The target here is the DUF6922 domain-containing protein, a bacterial protein, and the binder is a nanobody (VHH). Residues are numbered sequentially along each chain, so the nanobody numbers don't follow an antibody scheme.

Target sequence: MTATLLPESLKKYFWDCDFDHLSMNNYAFFICERILNYGDMPSLQWLFSQVDKTFLIEVIDNSKNLNDKTRNYWNLILYEP

Starting nanobody: QVQLQESGGGLVQAGGSLRLSCAASGSGFRLILMGWYRQAPGKEREFVAAILGESGTDYADSVKGRFTISRDNAKNTVYLQMNSLKPEDTAVYYCAVLTLEDLRNQYWGQGTQVTVSS

Predicted starting complex, target first:
């Protein structure tokens, strides 16, 4: 009953690479970037079950692949009082 | 530390409406994702609707146009307005939330039964 590290429903977000070789053990930063940019709510909920706040902030602050709209949106969500 | 209380379920005729509520209580946390899932007997739990932050909403295709999610940040409460209900909407509806302080642990309510009779 062991599932893969990435649910098959995420495959549509990884059109440009070998989805079957992606895992949170070896591509966590890239997977996070992609889902933050393009993911739907179920995909974001999955991502949040896999990462902690420190990692999420690191990606949002340091990624060169987040567009400005995505970065601003997540900063508002993470830093609202 | 988050405690969730769902309410608003019940029995309704097809074509009718219900409004579900999920109030989050506790202290020292910020809710960043609040949503609803449902599970009919013998089926897997499925996504219904969610709200991210103040305005980012998403819905399962099967409920779009019929269900509306909203939140009241002052009360830490999320609502699901369910209109034009169908027998296929019969399920236990679960509230789920994520907190900024503990992203890896999704908090779930105990569930509220919605039964739609034909």
């Amino acid at each position: 009953m062991t599932a893969t590290l990435l649910p098959e429903s995420l495959k549509k977000y990884f059109w440009d690479c070998d989805f079957d070789h992606l895992s949170m053990n070896n591509y966590a930063f890239f997977i996070c970037e992609r889902i933050l940019n393009y993911g739907d709510m179920p995909s974001l909920q999955w991502l949040f079950s896999q990462v902690d706040k420190t990692f999420l902030i690191e990606v949002i602050d340091n990624s060169k692949n987040l567009n400005d709209k995505t970065r601003n949106y997540w900063n508002l969500i993470l830093y609202e009082p | 530390q988050v405690q969730l209380q769902e309410s608003g379920g019940g029995l309704v005729q097809a074509g009718g409406s219900l409004r579900l509520s999920c109030a989050a209580s506790g202290s020292g946390f910020r809710l960043i994702l609040m949503g609803w899932y449902r599970q009919a007997p013998g089926k897997e739990r499925e996504f219904v609707a969610a709200i991210l932050g103040e305005s980012g909403t998403d819905y399962a295709d099967s409920v779009k146009g019929r269900f509306t999610i909203s939140r009241d940040n002052a009360k830490n409460t999320v609502y699901l307005q369910m209109n034009s209900l169908k027998p296929e909407d019969t399920a236990v509806y679960y509230c789920a939330v994520l907190t900024l302080e503990d992203l890896r642990n999704q908090y779930w309510g105990q569930g509220t039964q919605v039964t739609v009779s034909s």

All the structures below, and the direction of every binding change, came from computation; no measurement has confirmed them.

The first candidate was R104G, and its predicted affinity class was unaltered relative to the starting design. Residue 104 sits in the nanobody's CDR3. Neither Arg104 nor Gly104 could be placed reliably against the target, so no contacts explain the result. The mutation swapped a long, positively charged side chain for none at all. The starting design stayed as the running best.

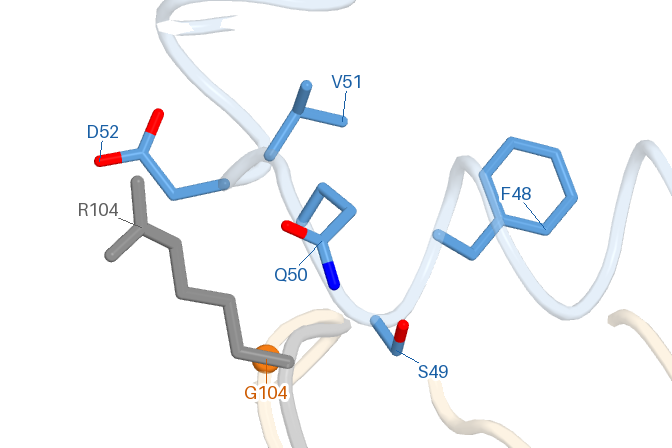
Close-up of R104G, with the old side chain in gray, the new one in orange and target residues Phe48, Ser49, Gln50, Val51 and Asp52 in blue. In every panel, a dashed line is a polar contact in that particular model; some don't hold up in repeat predictions, and the text doesn't count them.

Next came T57N, in CDR2, and its predicted affinity flag was flat. Thr57 and Asn57 are both small to medium polar residues, and again neither had a dependable position at the interface. With no trustworthy contacts before or after, there is nothing to explain the lack of change. The mutation was not carried forward.

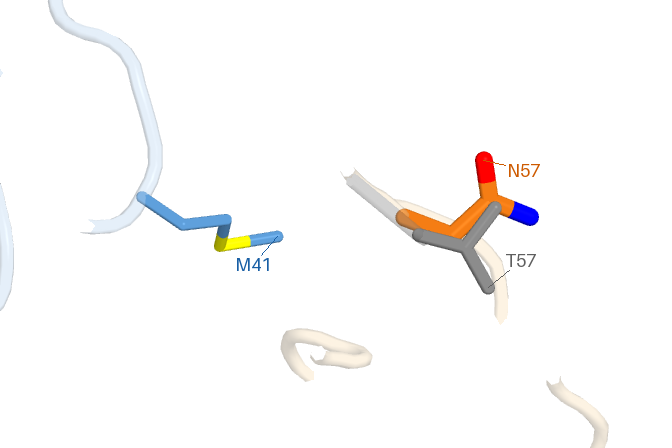
Close-up of T57N, with target residue Met41 drawn.

R104P returned to the CDR3 position, and against the running best it was predicted to be better. Pro104 now had a defined place, resting against the target's Ser49 and Asp52, where Arg104 had none. Removing the arginine can't be the whole story, since glycine removed it too without a predicted gain. A likely reason is that proline stiffens the loop, whereas glycine loosens it. R104P became the new running best.

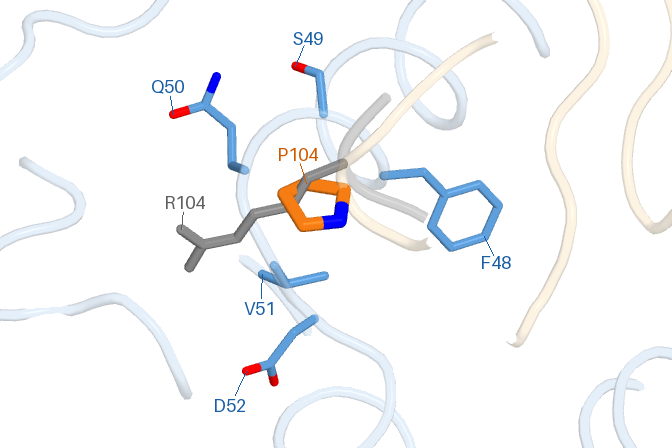
Close-up of R104P, with target residues Phe48, Ser49, Gln50, Val51 and Asp52 drawn.

Were the binder to take on A50P, the predicted result would be a loss of binding. Ala50, in CDR2, sat against the target's Met41, and Pro50 still did. The losses were next door: the binder's Leu52 gave up Trp74 and Ile77, and Arg30 gave up Tyr79, while Ile32 picked up Ile77. The rigid proline may have disturbed its neighbors more than its own contact. Ala50 was kept.

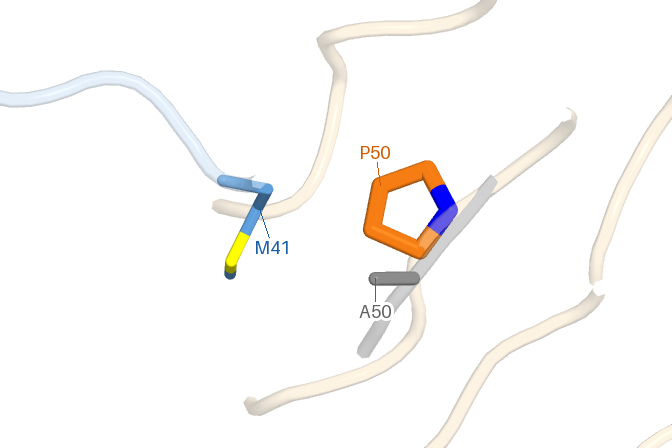
Close-up of A50P, with target residue Met41 drawn.

For the double candidate R30E/D58E, predicted binding relative to the running best persisted unchanged. In CDR1, Arg30 had hydrogen-bonded to the backbone of the target's Leu78 and lain against Leu78 and Tyr79; Glu30 kept only marginal contact with Leu78 and Glu80. In CDR2, Asp58 and Glu58 both touched Met41 and hydrogen-bonded to its backbone, and both sat near the like-charged Asp40. The weaker contacts at 30 carried no visible net cost, though the pairing hides what each mutation did alone. Neither was adopted.

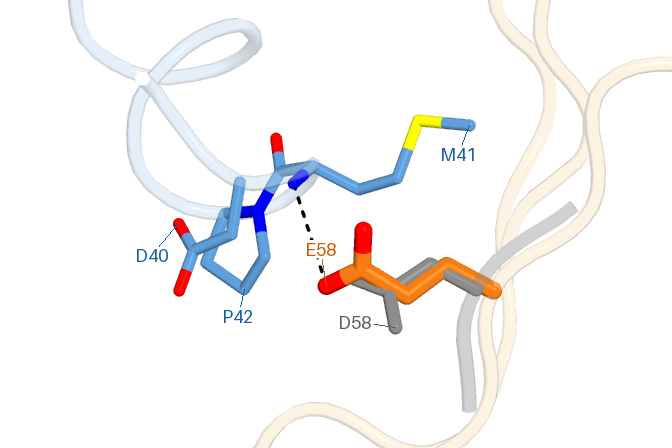
Close-up of D58E, with target residues Asp40, Met41 and Pro42 drawn.

The L33D mutant was predicted to bind the target far less avidly than the running best. Leu33, in CDR1, had been pressed against the target's Phe48. Asp33 had no reliable placement at all. The probable reason is that a charged carboxylate is a poor replacement for a greasy side chain facing an aromatic ring. Leu33 stayed.

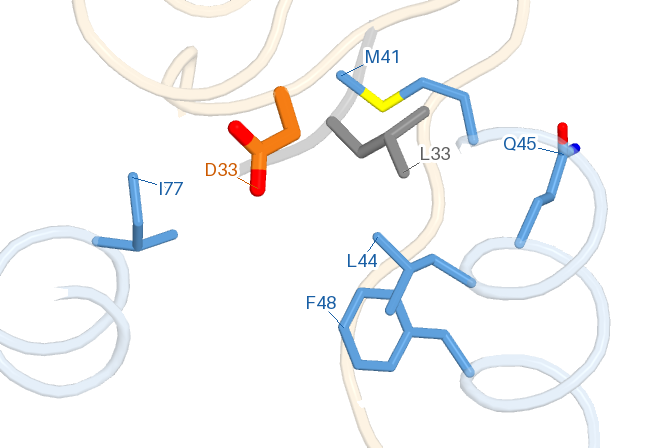
Close-up of L33D, laid onto the earlier design's pose, with target residues Met41, Leu44, Gln45, Phe48 and Ile77 drawn.

With G56E, the predicted affinity class was again unaltered. Gly56, in CDR2, only grazed the target's Met41, while Glu56 made fuller contact with it. That extra contact brought no predicted benefit, perhaps because a charged side chain gains little from lying against methionine. The running best kept Gly56.

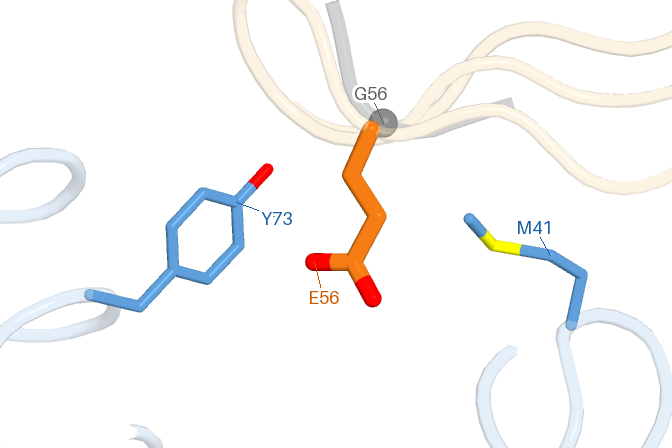
Close-up of G56E, with target residues Met41 and Tyr73 drawn.

The candidate E54R/G56N, two mutations in CDR2, had its predicted affinity flag go up. Glu54 had made only slight contact with the target's Pro81; Arg54 lay against Glu80 and its side chain hydrogen-bonded to the backbone of Pro81. Asn56 touched Met41 more fully than glycine had and added a hydrogen bond to Tyr73. Swapping a negative charge for a positive one beside Glu80 plausibly helped, but the two mutations arrived together and the gain can't be divided between them. Both were carried forward.

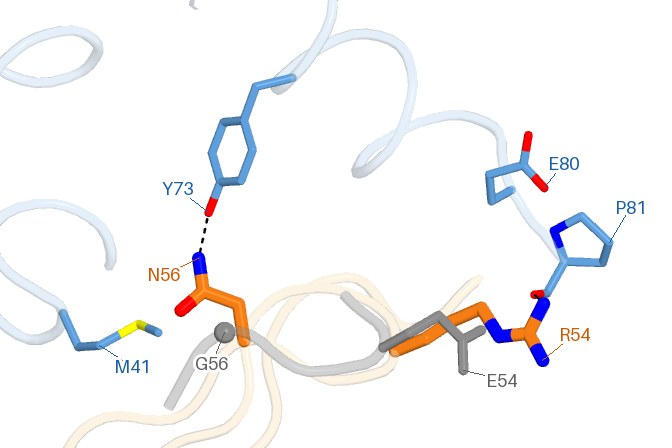
Close-up of E54R/G56N, with target residues Met41, Tyr73, Glu80 and Pro81 drawn.

I32P/G53Y, compared with the running best, was predicted to be far worse. In CDR1, Ile32 had touched the target's Phe48 and Leu78; Pro32 shifted to Trp74 and Ile77, with a backbone hydrogen bond to Tyr73. In CDR2, Gly53 had brushed Ile77, while Tyr53 lay on Tyr73, Leu76 and Ile77. Despite those new contacts, the binder's Leu33 lost Phe48 and Leu52 lost Met41 and Trp74. A rigid residue and a bulky one probably forced the loops to resettle, though which did more harm is unknown. Neither was kept.

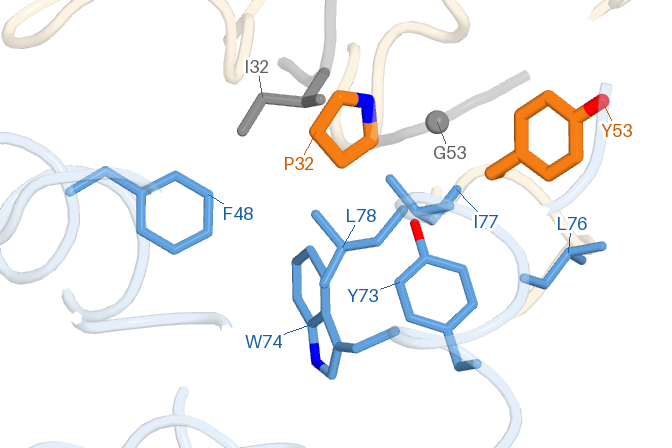
Close-up of I32P/G53Y, with target residues Phe48, Tyr73, Trp74, Leu76, Ile77 and Leu78 drawn.

Were the binder to take on L98I, the predicted result would be an improvement in binding. Leu98, in CDR3, sat against the target's Gln45 and Phe48, and Ile98 touched the same pair. Nearby, the binder's Leu103 gained Lys53 and Pro104 lost Gln50, which is roughly an even trade. The two side chains are equally greasy and differ only in shape, so the contacts don't really account for the gain. L98I joined the running best.

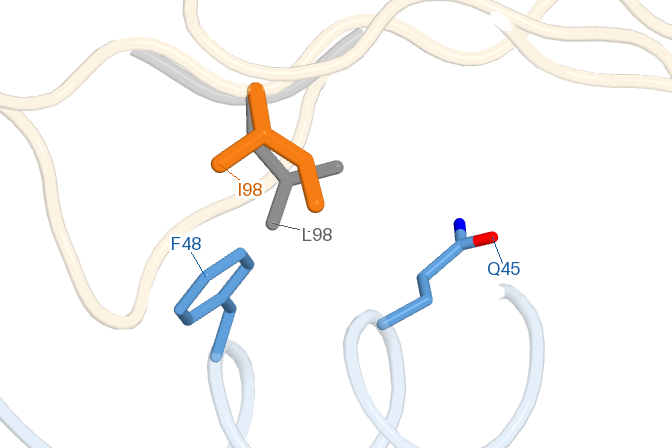
Close-up of L98I, with target residues Gln45 and Phe48 drawn.

For L103F, predicted binding relative to the running best deteriorated sharply. Leu103, in CDR3, had touched the target's Phe48, Asp52 and Lys53; Phe103 held all three and added Leu56. Elsewhere, Arg30 lost Tyr79, and Ile32 exchanged Phe48 and Leu78 for Ile77. The larger aromatic ring may have been too big for its spot and pushed CDR1 out of place. Leu103 was retained.

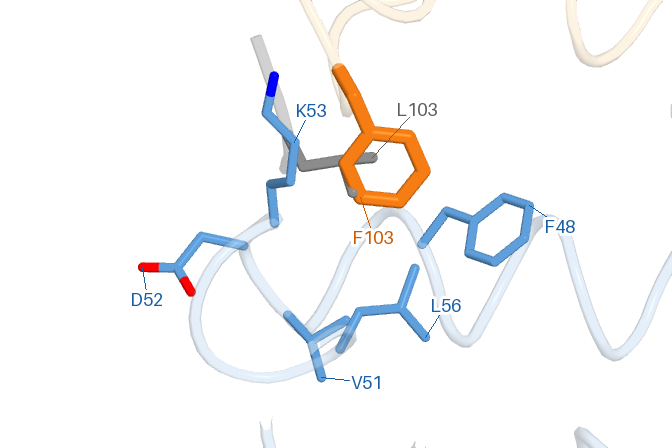
Close-up of L103F, with target residues Phe48, Val51, Asp52, Lys53 and Leu56 drawn.

The L33F/T99P mutant was predicted to bind the target more avidly than the running best. In CDR1, Leu33 had rested on the target's Phe48; Phe33 moved to Met41 and Gln45. The binder's Leu52 then took up contact with Phe48. In CDR3, neither Thr99 nor Pro99 held a lasting contact with the target. A large, nonpolar ring suits a neighbor like Met41, but proline could have helped indirectly by stiffening the loop, so the credit stays shared. Both mutations were carried forward.

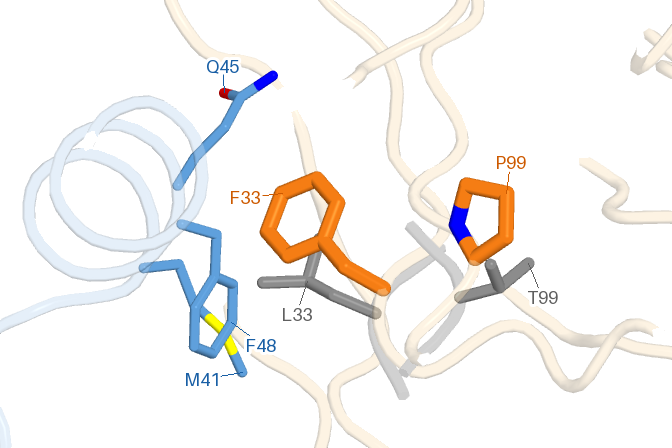
Close-up of L33F/T99P, with target residues Met41, Gln45 and Phe48 drawn.

For L31I/N56G, the predicted affinity class was unaltered. Residue 31, in CDR1, made no lasting contact as either leucine or isoleucine. In CDR2, Asn56 had lain against the target's Tyr73, and Gly56 merely grazed Met41. Leu52 picked up Tyr73 instead, which may have compensated. The running best kept Leu31 and Asn56.

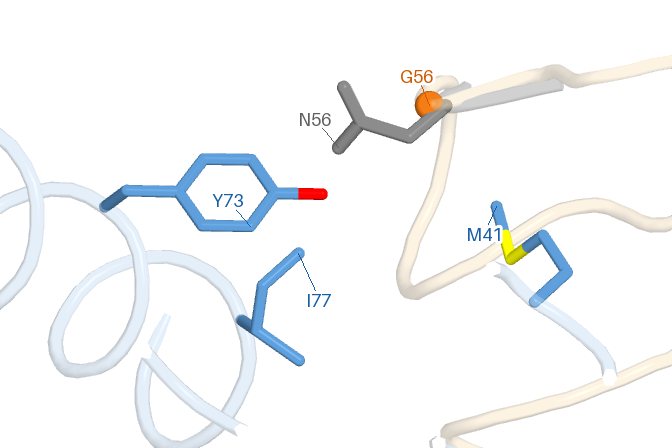
Close-up of N56G, with target residues Met41, Tyr73 and Ile77 drawn.

E101D, in CDR3, left the predicted affinity flag flat. Glu101 formed a salt bridge with the target's Lys53, and the shorter Asp101 formed it too. Keeping the negative charge probably kept the interaction. Arg30 also gained a salt bridge with the target's Glu80, without any predicted improvement. Glu101 stayed.

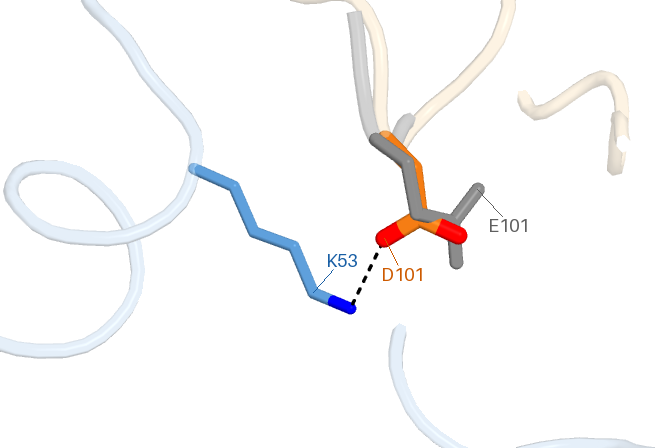
Close-up of E101D, with target residue Lys53 drawn.

A50E/G53A, both in CDR2, was predicted to be far worse than the running best. Ala50 had sat against the target's Met41, and Gly53 had lightly touched Ile77 and Glu80; after the change, neither residue could be placed with confidence. A long, charged side chain is an unlikely fit where a small alanine had met methionine, but G53A may have contributed. Neither mutation was kept.

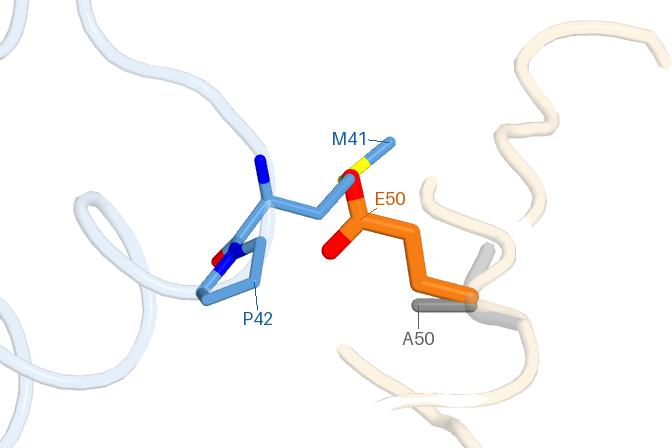
Close-up of A50E, laid onto the earlier design's pose, with target residues Met41 and Pro42 drawn.

Were the binder to take on L100M/Q106N, the predicted result would be a loss of binding. Both lie in CDR3. Met100 kept Leu100's contacts with the target's Lys53 and Leu78. Gln106 had hydrogen-bonded to both the side chain and the backbone of Gln45; Asn106 kept only the side-chain bond, along with its contact to Ser49. Asparagine's shorter reach may explain that missing bond, but the pairing leaves the blame unsettled. Leu100 and Gln106 remained.

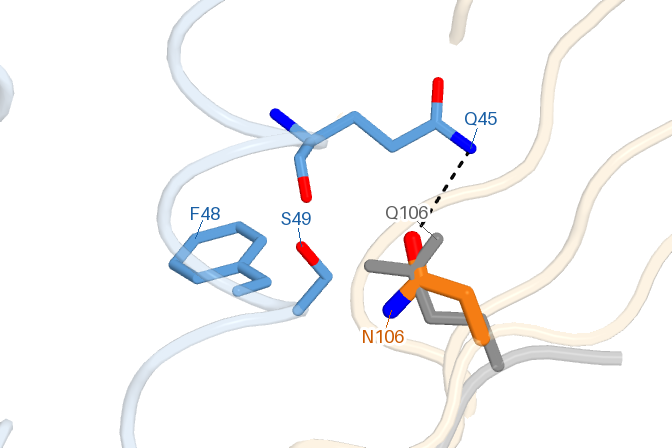
Close-up of Q106N, with target residues Gln45, Phe48 and Ser49 drawn.

For D102E, in CDR3, predicted binding relative to the running best persisted unchanged. Neither Asp102 nor Glu102 had a lasting contact with the target, and the charge was the same. Elsewhere, Leu52 gained Tyr73 and Arg54 lost Glu80, with no net effect predicted. Asp102 stayed.

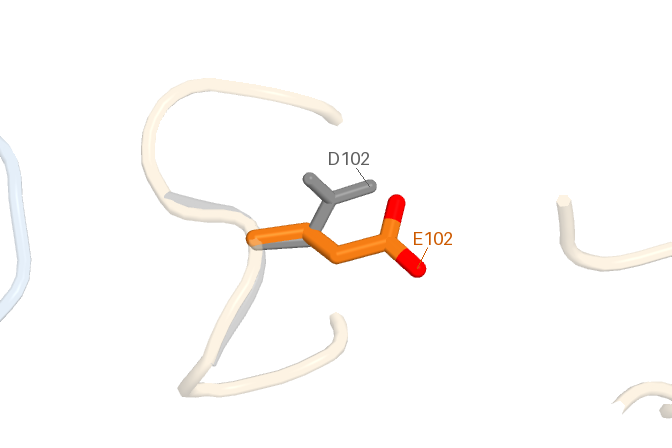
Close-up of D102E, where no target residue is close enough to be drawn.

The overall best was therefore the design carrying L33F, E54R, G56N, L98I, T99P and R104P, predicted to bind far better than the starting nanobody.

Final nanobody: QVQLQESGGGLVQAGGSLRLSCAASGSGFRLIFMGWYRQAPGKEREFVAAILGRSNTDYADSVKGRFTISRDNAKNTVYLQMNSLKPEDTAVYYCAVIPLEDLPNQYWGQGTQVTVSS

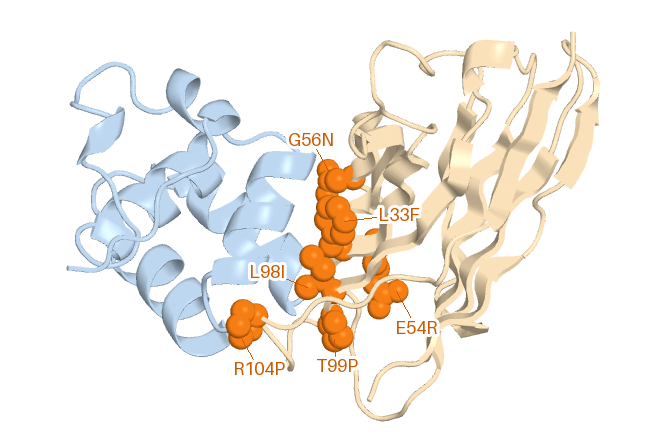
The whole final complex, with the target in pale blue, the binder in pale orange and the side chains that differ from the start as orange spheres.

What the predictions favor for this target is a greasy center with polar and charged contacts around it. The binder's Ile32, Phe33, Leu52, Ile98, Leu100 and Leu103 cover a patch that includes the target's Met41, Phe48, Trp74, Ile77 and Leu78. Those positions want nonpolar side chains of fitting size: aspartate at 33 was predicted to be very costly, and so was phenylalanine at 103. Position 50 wants something small, since proline there looked worse and glutamate, alongside G53A, far worse. Around the edge, a negative charge at 101 suits Lys53, and either acid seems to serve. Arginine at 54 suits Glu80, although its gain came together with G56N. Position 56 looks tolerant, and so does 30, with the caveat that R30E was only tried in a pair. Gln106 is worth keeping for its bonds to Gln45, though its loss was tested only alongside L100M. Proline is favored at 104, and perhaps at 99, but not at 50, and it is suspect at 32. The main things to avoid are charge in the greasy center, extra bulk where a loop already fits, and the assumption that more contacts mean stronger predicted binding.